# Side-chain swaps in a nanobody against a HigA antidote protein

The target was a bacterial addiction module antidote protein of the HigA family.

Target sequence: MRPIAIHPGEILKEEFMVPLSITAYALAKHTGMQQTAIGEIIKGKRGITADTAIRLGLFFDMSAEFWMNVQARYNLDELADAYAKNKKPVVTPYARIAPAAA

Starting nanobody, numbered sequentially along the chain: QVQLVESGGGLVQAGGSLRLSCAASGSSIKGYTMGWYRQAPGKQREVVATSVSVRITDYADSVKGRFTISRDNDKNTVDLQMNNLKPEDTADYYCRAARVSGDGSIEPYWGQGTQVTVSS

Predicted structure:
């Protein structure tokens, strides 16, 4: 089964760096990030923080929200995959706990 | 190396629409981040819309839902469809092509601009 969750680092590498021929060195130089941090992000070992999102947004003239949304989508998809394989959390909706008797 | 020529500006009533076009020559835009920027008198130039690729675009908050950037790598053009225009959209609009060169430096190219005036 192909995983549904796509890490933001894969987006950064395959949709930005590769098509634009931007190296991790050049990205580090212009964003002020450590090259090792960029390496961990594109390998899927590090997520995108708000600070990283702001730096990438400034460099690409895009919103930081673009990157935060990619990260949020990944977090939700990753958990959805895990819950499909394991026990889902048991949460009773508020309306079902205490129906109002007016 | 890449030359950019904007067109499509003009005078339009608030609520109206305009389509700006940016024609590139000298090089393919394929390896470039393309964008539309604007500058109102006495203000700093600001990003309006960015196209990293056909699939990757983003917009300034002030234009989201109203403006659409599209690029055509085969025709070597980048367009900006502007709908529901407001007086605060009045500005000179500039097309930009940018990439990182092999030595890591950034080399932006700018068009000459096209004027958009939105009357109330």
């Amino acid at each position: 089964m192909r995983p549904i969750a796509i890490h933001p680092g894969e987006i950064l590498k395959e949709e930005f760096m590769v098509p634009l021929s931007i190296t991790a060195y050049a990205l580090a130089k212009h964003t002020g990030m450590q090259q090792t941090a960029i390496g961990e992000i594109i390998k899927g070992k590090r997520g995108i923080t708000a600070d990283t999102a702001i730096r990438l947004g400034l460099f690409f003239d895009m919103s930081a929200e673009f990157w935060m949304n990619v990260q949020a989508r990944y977090n939700l998809d990753e958990l959805a995959d895990a819950y499909a394989k394991n026990k889902k959390p048991v949460v009773t909706p508020y309306a079902r706990i205490a129906p109002a008797a007016a | 190396q890449v030359q950019l020529v904007e067109s499509g500006g003009g005078l339009v009533q608030a609520g109206g629409s305009l389509r700006l076009s940016c024609a590139a020559s000298g090089s393919s835009i394929k390896g470039y981040t393309m964008g539309w920027y604007r500058q109102a008198p006495g203000k700093q130039r600001e990003v309006v819309a960015t196209s990293v690729s056909v699939r990757i675009t983003d917009y300034a908050d002030s234009v989201k839902g109203r403006f659409t950037i599209s690029r055509d790598n085969d025709k070597n053009t980048v367009d900006l469809q502007m709908n529901n225009l407001k007086p605060e959209d009045t500005a000179d609009y500039y097309c930009r092509a940018a990439r990182v060169s092999g030595d890591g430096s950034i080399e932006p190219y700018w068009g000459q601009g096209t004027q958009v005036t939105v009357s109330s």

Every structure and binding outcome described here was computed, and none was measured at the bench.

## 1. Y32F and S105G

Swapping Y32F in CDR1 and S105G in CDR3 left predicted binding about level with the starting design, which remained the parent. Before and after, binder position 32 only grazed the target's L20, and position 105 only grazed its H30. Neither of the lost hydroxyl groups seemed to have contributed much.

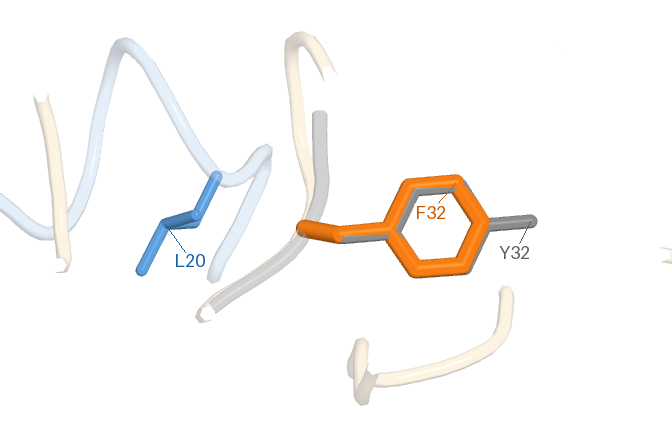
Y32F beside target L20, with the old side chain in gray, the new one in orange and the target in blue. Dashes in these pictures mark polar contacts in a single prediction; only those that persist from model to model count as bonds in the text.

## 2. G31A, S53L, D58Q and R96N

With G31A, S53L, D58Q and R96N, computed binding went down sharply. In the parent, D58 of CDR2 lay against target M62 and hydrogen-bonded to both the backbone and side chain of target S63, while R96 of CDR3 formed a salt bridge with target D61. Binder G31 and S53 were peripheral. The variant could not be placed reliably on the target. Removing two charged groups that held the same loop was a plausible cause, though no swap was isolated.

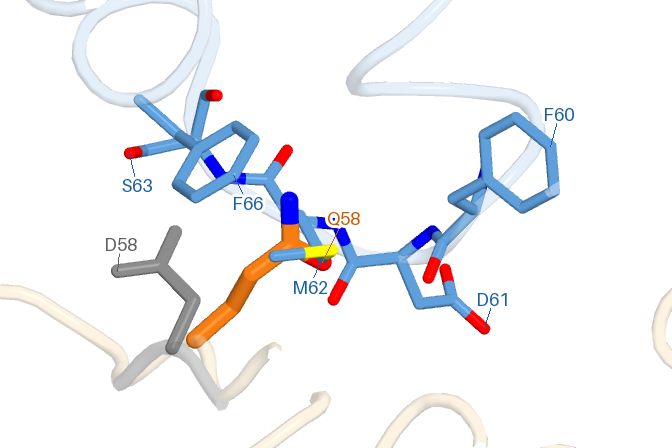
D58Q, overlaid on the parent's pose, near target D61, M62 and S63.

## 3. D58T and I106M

The variant carrying D58T and I106M was predicted to bind far worse, and its model gave no dependable binding mode. Threonine can form hydrogen bonds, but it lacks the carboxylate that binder D58 offered to target S63. Meanwhile, flexible methionine replaced a CDR3 isoleucine that had rested on target H30 and F59. Either change could have done the damage.

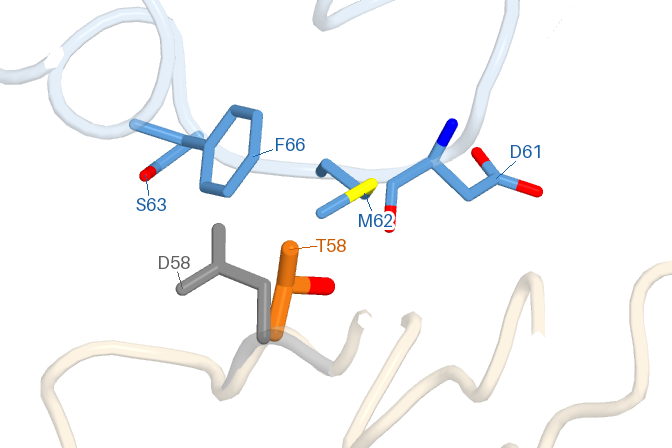
D58T, superimposed on the parent's pose, with target D61, M62, S63 and F66.

## 4. Y32V and T57F

Y32V with T57F sent computed binding down steeply. Binder Y32 had merely brushed target L20, as T57 had target M62, and the variant's position on the target was uncertain. Those light contacts did not explain so large a loss.

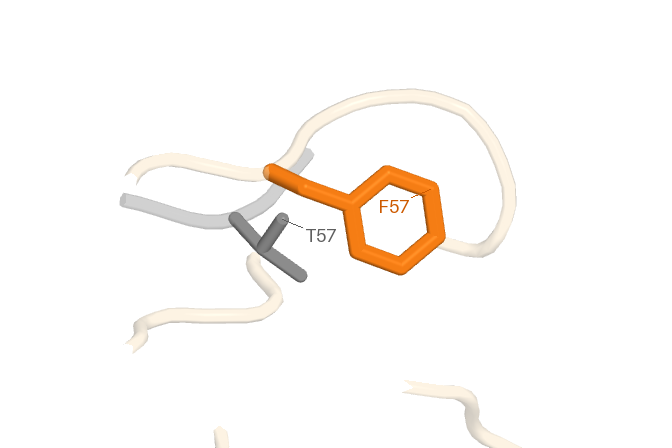
T57F, with no target residue near enough to be drawn.

## 5. I106V

I106V alone made no appreciable difference to predicted binding, and the parent kept its isoleucine. Valine, shorter by one carbon, still sat against target H30 but no longer packed against target F59. That suggested the reach to F59 was dispensable here, at least with a branched hydrophobic residue still covering H30.

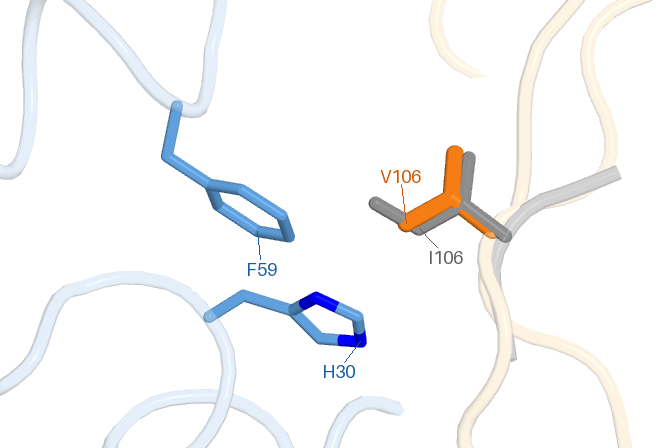
I106V alongside target H30 and F59.

## 6. S53Y and V100D

Predicted binding was much worse after S53Y and V100D, and no trustworthy complex emerged. Binder V100 had packed against target I22, so the swap put a charge where a hydrocarbon contact had been, which usually carries a desolvation cost. Binder S53 had only skimmed target E15, and a tyrosine there may have been too bulky. The two effects could not be separated.

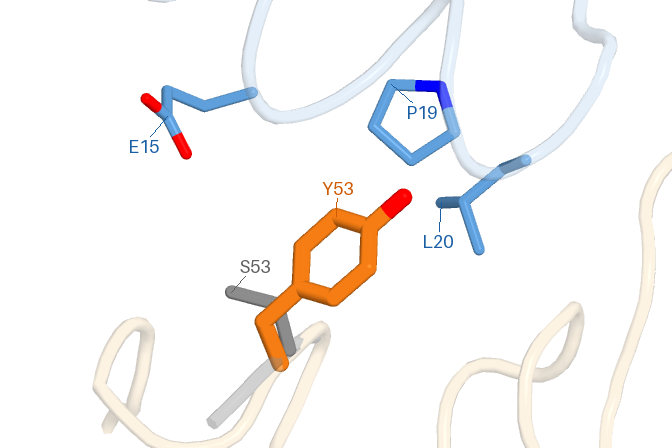
S53Y, laid onto the parent's pose, near target E15, P19 and L20.

## 7. D58L

On its own, D58L drove computed binding far down. Leucine branches much as aspartate does and could in principle lie against target M62, but its side chain cannot hydrogen-bond to target S63. The variant had no reliable pose to inspect, yet the single swap pinned the loss on this position. The hydrogen bonds were probably what mattered, which would also fit the earlier glutamine and threonine variants.

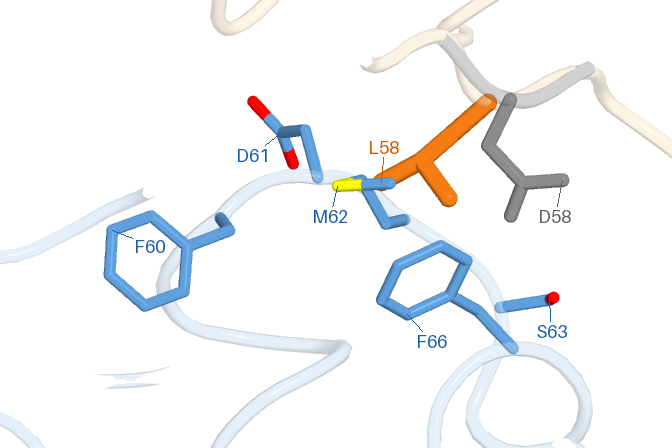
D58L, placed on the parent's pose, among target F60, D61, M62, S63 and F66.

## 8. T50V, T57G, D58E and G104E

The combination of T50V, T57G, D58E and G104E was predicted to bind worse, with an uncertain placement. Binder T50 had packed against target M62 and hydrogen-bonded to the backbone of target D61, and valine kept its shape without its hydroxyl. Binder T57 had made little contact, while G104 had bonded through its backbone to target H30. Glutamate at 58 preserved the charge on a longer arm, perhaps why this loss was milder than with the neutral replacements, although the accompanying swaps clouded the comparison.

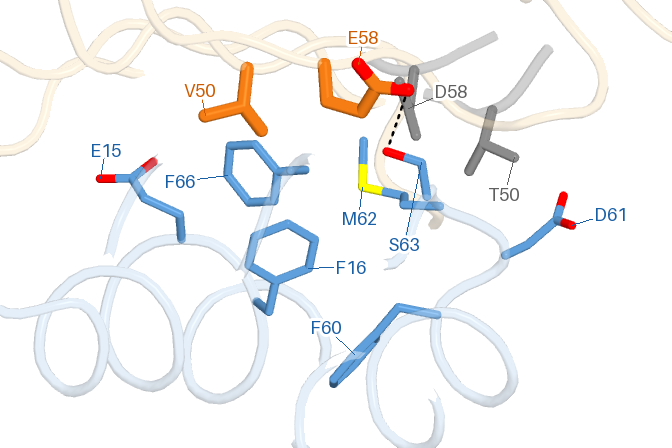
D58E and T50V with nearby target residues, including D61, M62 and S63.

## 9. T57P and I106F

Computed binding fell a long way with T57P and I106F, and the model found no convincing arrangement. Binder T57 had hardly touched target M62, but proline could have distorted the backbone between I56 and D58, both of which engaged the target. Alternatively, phenylalanine may have overfilled the space that binder I106 occupied against target H30 and F59.

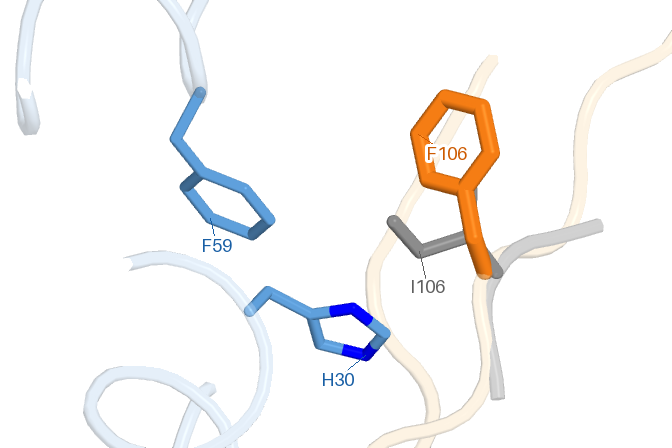
I106F, overlaid on the parent's pose, beside target H30 and F59.

## 10. Y32F, V100D, G104D and S105T

Together, Y32F, V100D, G104D and S105T were predicted to bind far worse, leaving the pose unresolved. Y32F had been tolerated in the first variant, and binder S105 had only a glancing contact with target H30, to which the G104 backbone was hydrogen-bonded. V100D had now appeared in two heavy losses, so suspicion fell on placing a charge beside target I22.

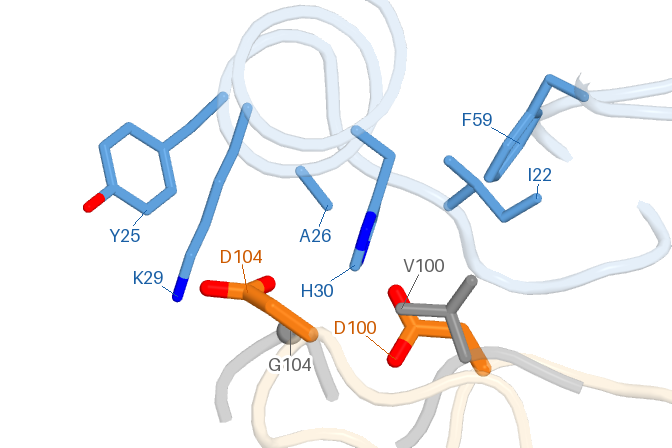
G104D and V100D with surrounding target residues, including I22, K29 and H30.

## 11. G104D

With G104D alone, computed binding went up, and this variant became the parent. The backbone hydrogen bond to target H30 survived, and the new side chain packed against K29 on a target helix. Aspartate supplied surface that glycine lacked, and its charge probably suited the neighbouring lysine. The result also pointed to the other swaps, or their combination, as the trouble in variant 10.

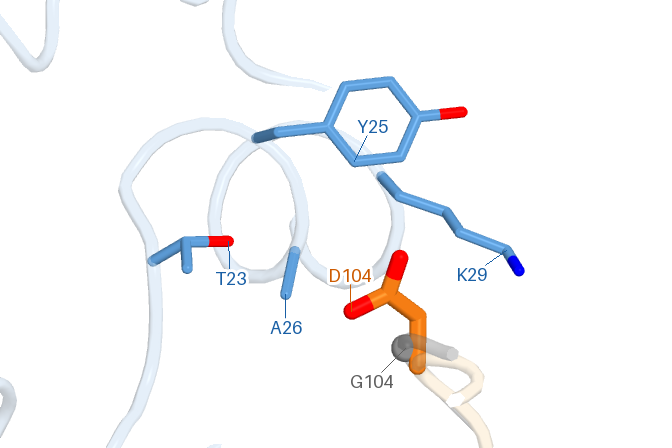
G104D near target T23, Y25, A26 and K29.

## 12. Y32I, T33I, I56L and D104E

Against the new parent, Y32I, T33I, I56L and D104E lowered predicted binding drastically. Binder I56 had nestled against target E15, F16 and F66, and D104 had engaged target K29 and H30. Binder Y32 and T33 had lightly touched target L20, with T33 also skimming target F60. Shifting the branch at 56 or lengthening the acid at 104 might have spoiled a close fit, but without a dependable pose the cause stayed open.

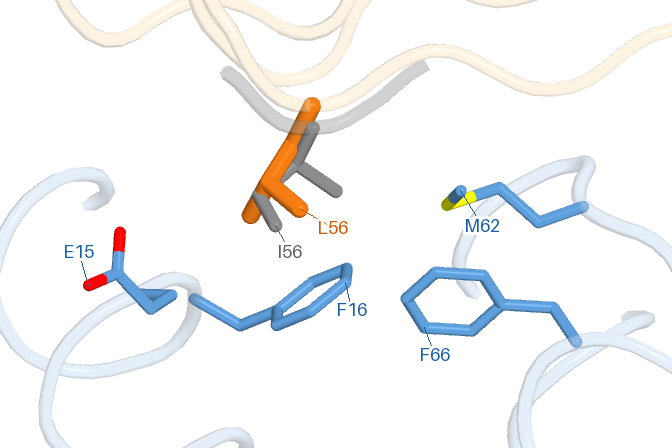
I56L among target E15, F16, M62 and F66.

## 13. S53T and P108A

The variant with S53T and P108A was predicted to bind better, and both swaps were carried forward. Where serine had only grazed target E15, binder T53 packed against target P19, a good partner for threonine's extra methyl group. The neighbouring V52 of the binder also gained a contact with target M62. Position 108 made no persistent contact as either residue, although removing a proline could have helped indirectly by relaxing CDR3.

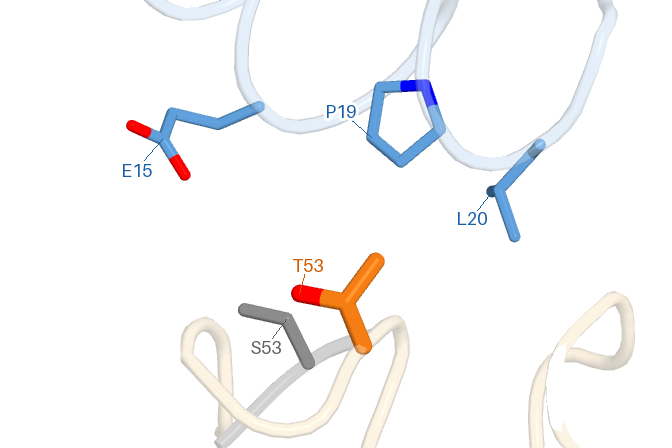
S53T next to target E15, P19 and L20.

## 14. G31L, T33V, A98K and S105G

Computed binding rose with G31L, T33V, A98K and S105G, and all four passed into the parent. Binder A98 had made no lasting contact, whereas K98 hydrogen-bonded to the backbone of target F59 and formed a salt bridge with target D61. In CDR1, faint touches became hydrophobic packing, with L31 on target L20 and V33 on target F60. Binder G105 stayed at the margin of target H30.

Elsewhere, binder D104 picked up packing and a salt bridge with target K29, and binder T50 took over from Y37 in packing against target D61. The lysine's reach and charge offered an attractive explanation for the gain, but the credit belonged to the set.

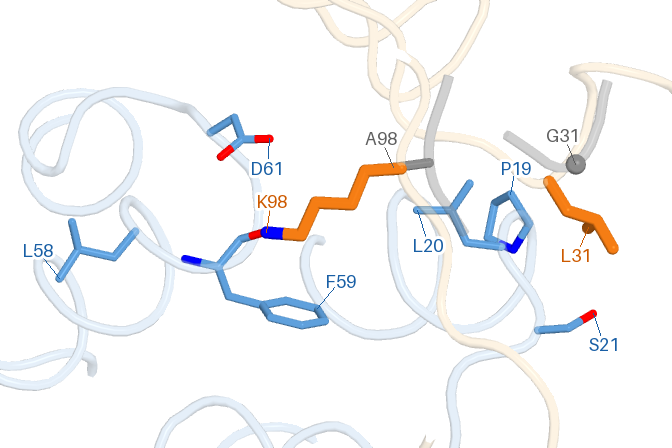
G31L and A98K with nearby target residues, including L20, F59 and D61.

## 15. L31I, I56S, R96L and D103W

L31I, I56S, R96L and D103W gave a variant predicted to bind much worse. Binder S56 hydrogen-bonded to target E15 and still met target F16, but gave up isoleucine's packing against target M62 and F66. Binder L96 lost the salt bridge to target D61, and V52 lost its contact with target M62. In CDR1, I31 loosened its hold on target L20 while V33 took up contact there, and in CDR3, W103 remained as peripheral as the aspartate. Most likely, a new hydrogen bond could not repay the loss of hydrophobic cover and an ion pair.

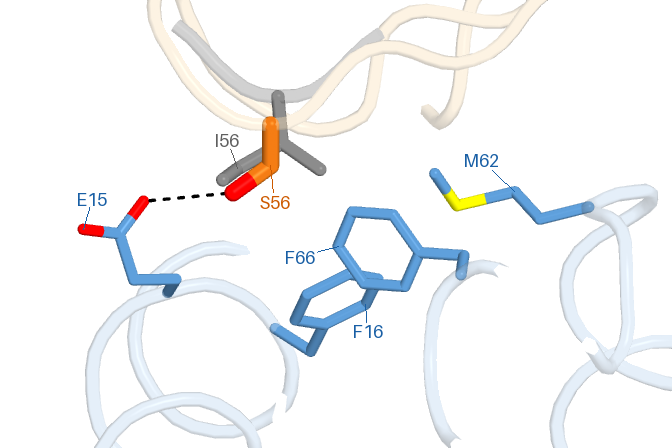
I56S facing target E15, F16, M62 and F66.

## 16. K30I, L31G, S101T and G102E

Predicted binding held roughly steady with K30I, L31G, S101T and G102E, so the parent was retained. The new residues at 30, 101 and 102 made no sustained target contact. Glycine at 31 surrendered the packing against target L20, but binder V33 picked it up, which may have compensated. Binder D104 shifted from target K29 to A26, losing its salt bridge, and binder V52 let go of target M62. Neither L31 nor that salt bridge appeared essential.

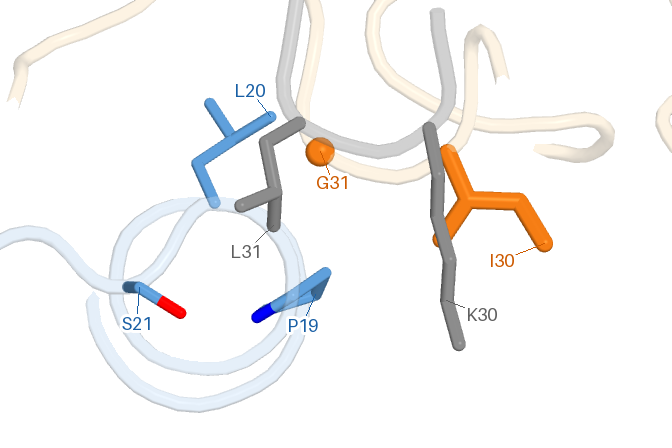
L31G and K30I near target P19, L20 and S21.

## 17. L31F, Y32T, K98R and D103S

After L31F, Y32T, K98R and D103S, computed binding dropped heavily. Binder R98 reproduced the lysine's bonds to target F59 and D61, and positions 32 and 103 stayed peripheral. The clearest change was that binder F31 only brushed target P19, L20 and S21. Since losing leucine's packing had been tolerated in the previous variant, the contacts did not account well for this fall.

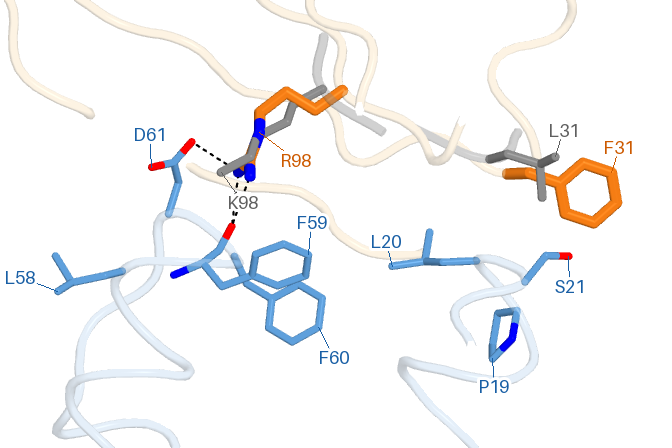
K98R and L31F with surrounding target residues, including L20, F59 and D61.

## 18. Y32K and G105T

The Y32K and G105T variant was predicted to bind far worse and was not kept. Binder K32 packed against target L20, which tyrosine had only skimmed, and the contacts around that leucine were reshuffled: binder V33 and T53 gained it while L31 and V52 lost it. In CDR3, T105 had no stable contact, and D104 moved its packing from target K29 to A26. A charge beside the hydrophobic L20 may have unsettled this edge, although G105T could also have contributed.

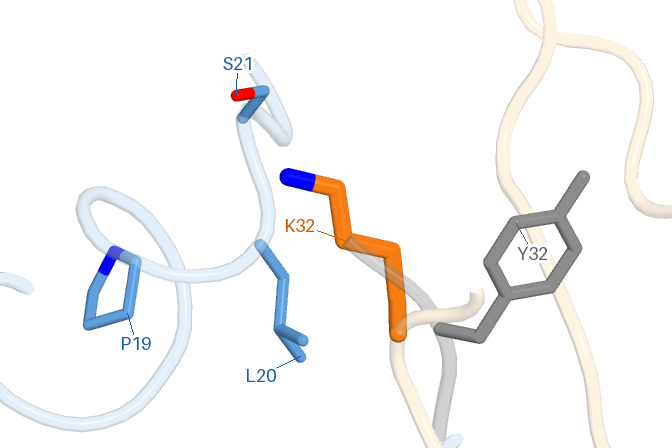
Y32K beside target P19, L20 and S21.

## The final design and what the target wants

The best design was variant 14, predicted to bind far better than the start. It carried G31L, T33V, S53T, A98K, G104D, S105G and P108A.

Final sequence: QVQLVESGGGLVQAGGSLRLSCAASGSSIKLYVMGWYRQAPGKQREVVATSVTVRITDYADSVKGRFTISRDNDKNTVDLQMNNLKPEDTADYYCRAKRVSGDDGIEAYWGQGTQVTVSS

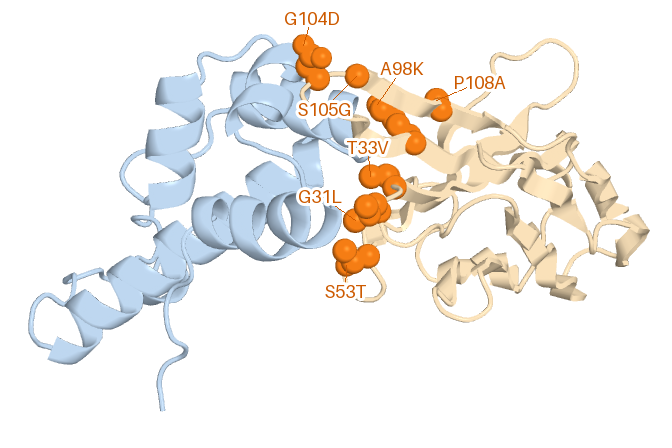
The whole final complex, with the target in pale blue, the binder in pale orange and the side chains that differ from the start as orange spheres.

The predictions favored a precise polar grip on the target's D61–S63 loop. The clearest requirement was aspartate at binder position 58, bonded to target S63, since every variant that replaced it lost computed binding. Target D61 was held by positive charges from binder R96 and K98, with hydrogen bonds from Y37 and T50.

Around that grip, the models favored modestly sized aliphatic side chains. Binder V52 and I56 covered target F16 and M62, V33 met target F60, V100 met target I22 and F59, and I106 lay on target H30 and F59, with valine serving about as well. At the edges, aspartate at 104 beside target K29 was the only gain traced to a single swap. Threonine at 53 and leucine at 31 arrived within favorable sets, though the leucine appeared optional.

The predictions argued against replacing D58 and, less directly because other swaps came along, against removing R96, making position 56 small and polar, or putting a charge at 100. Position 32 looked safest left aromatic, as every variant with a non-aromatic residue there was predicted to bind far worse, even though the original tyrosine scarcely reached the target.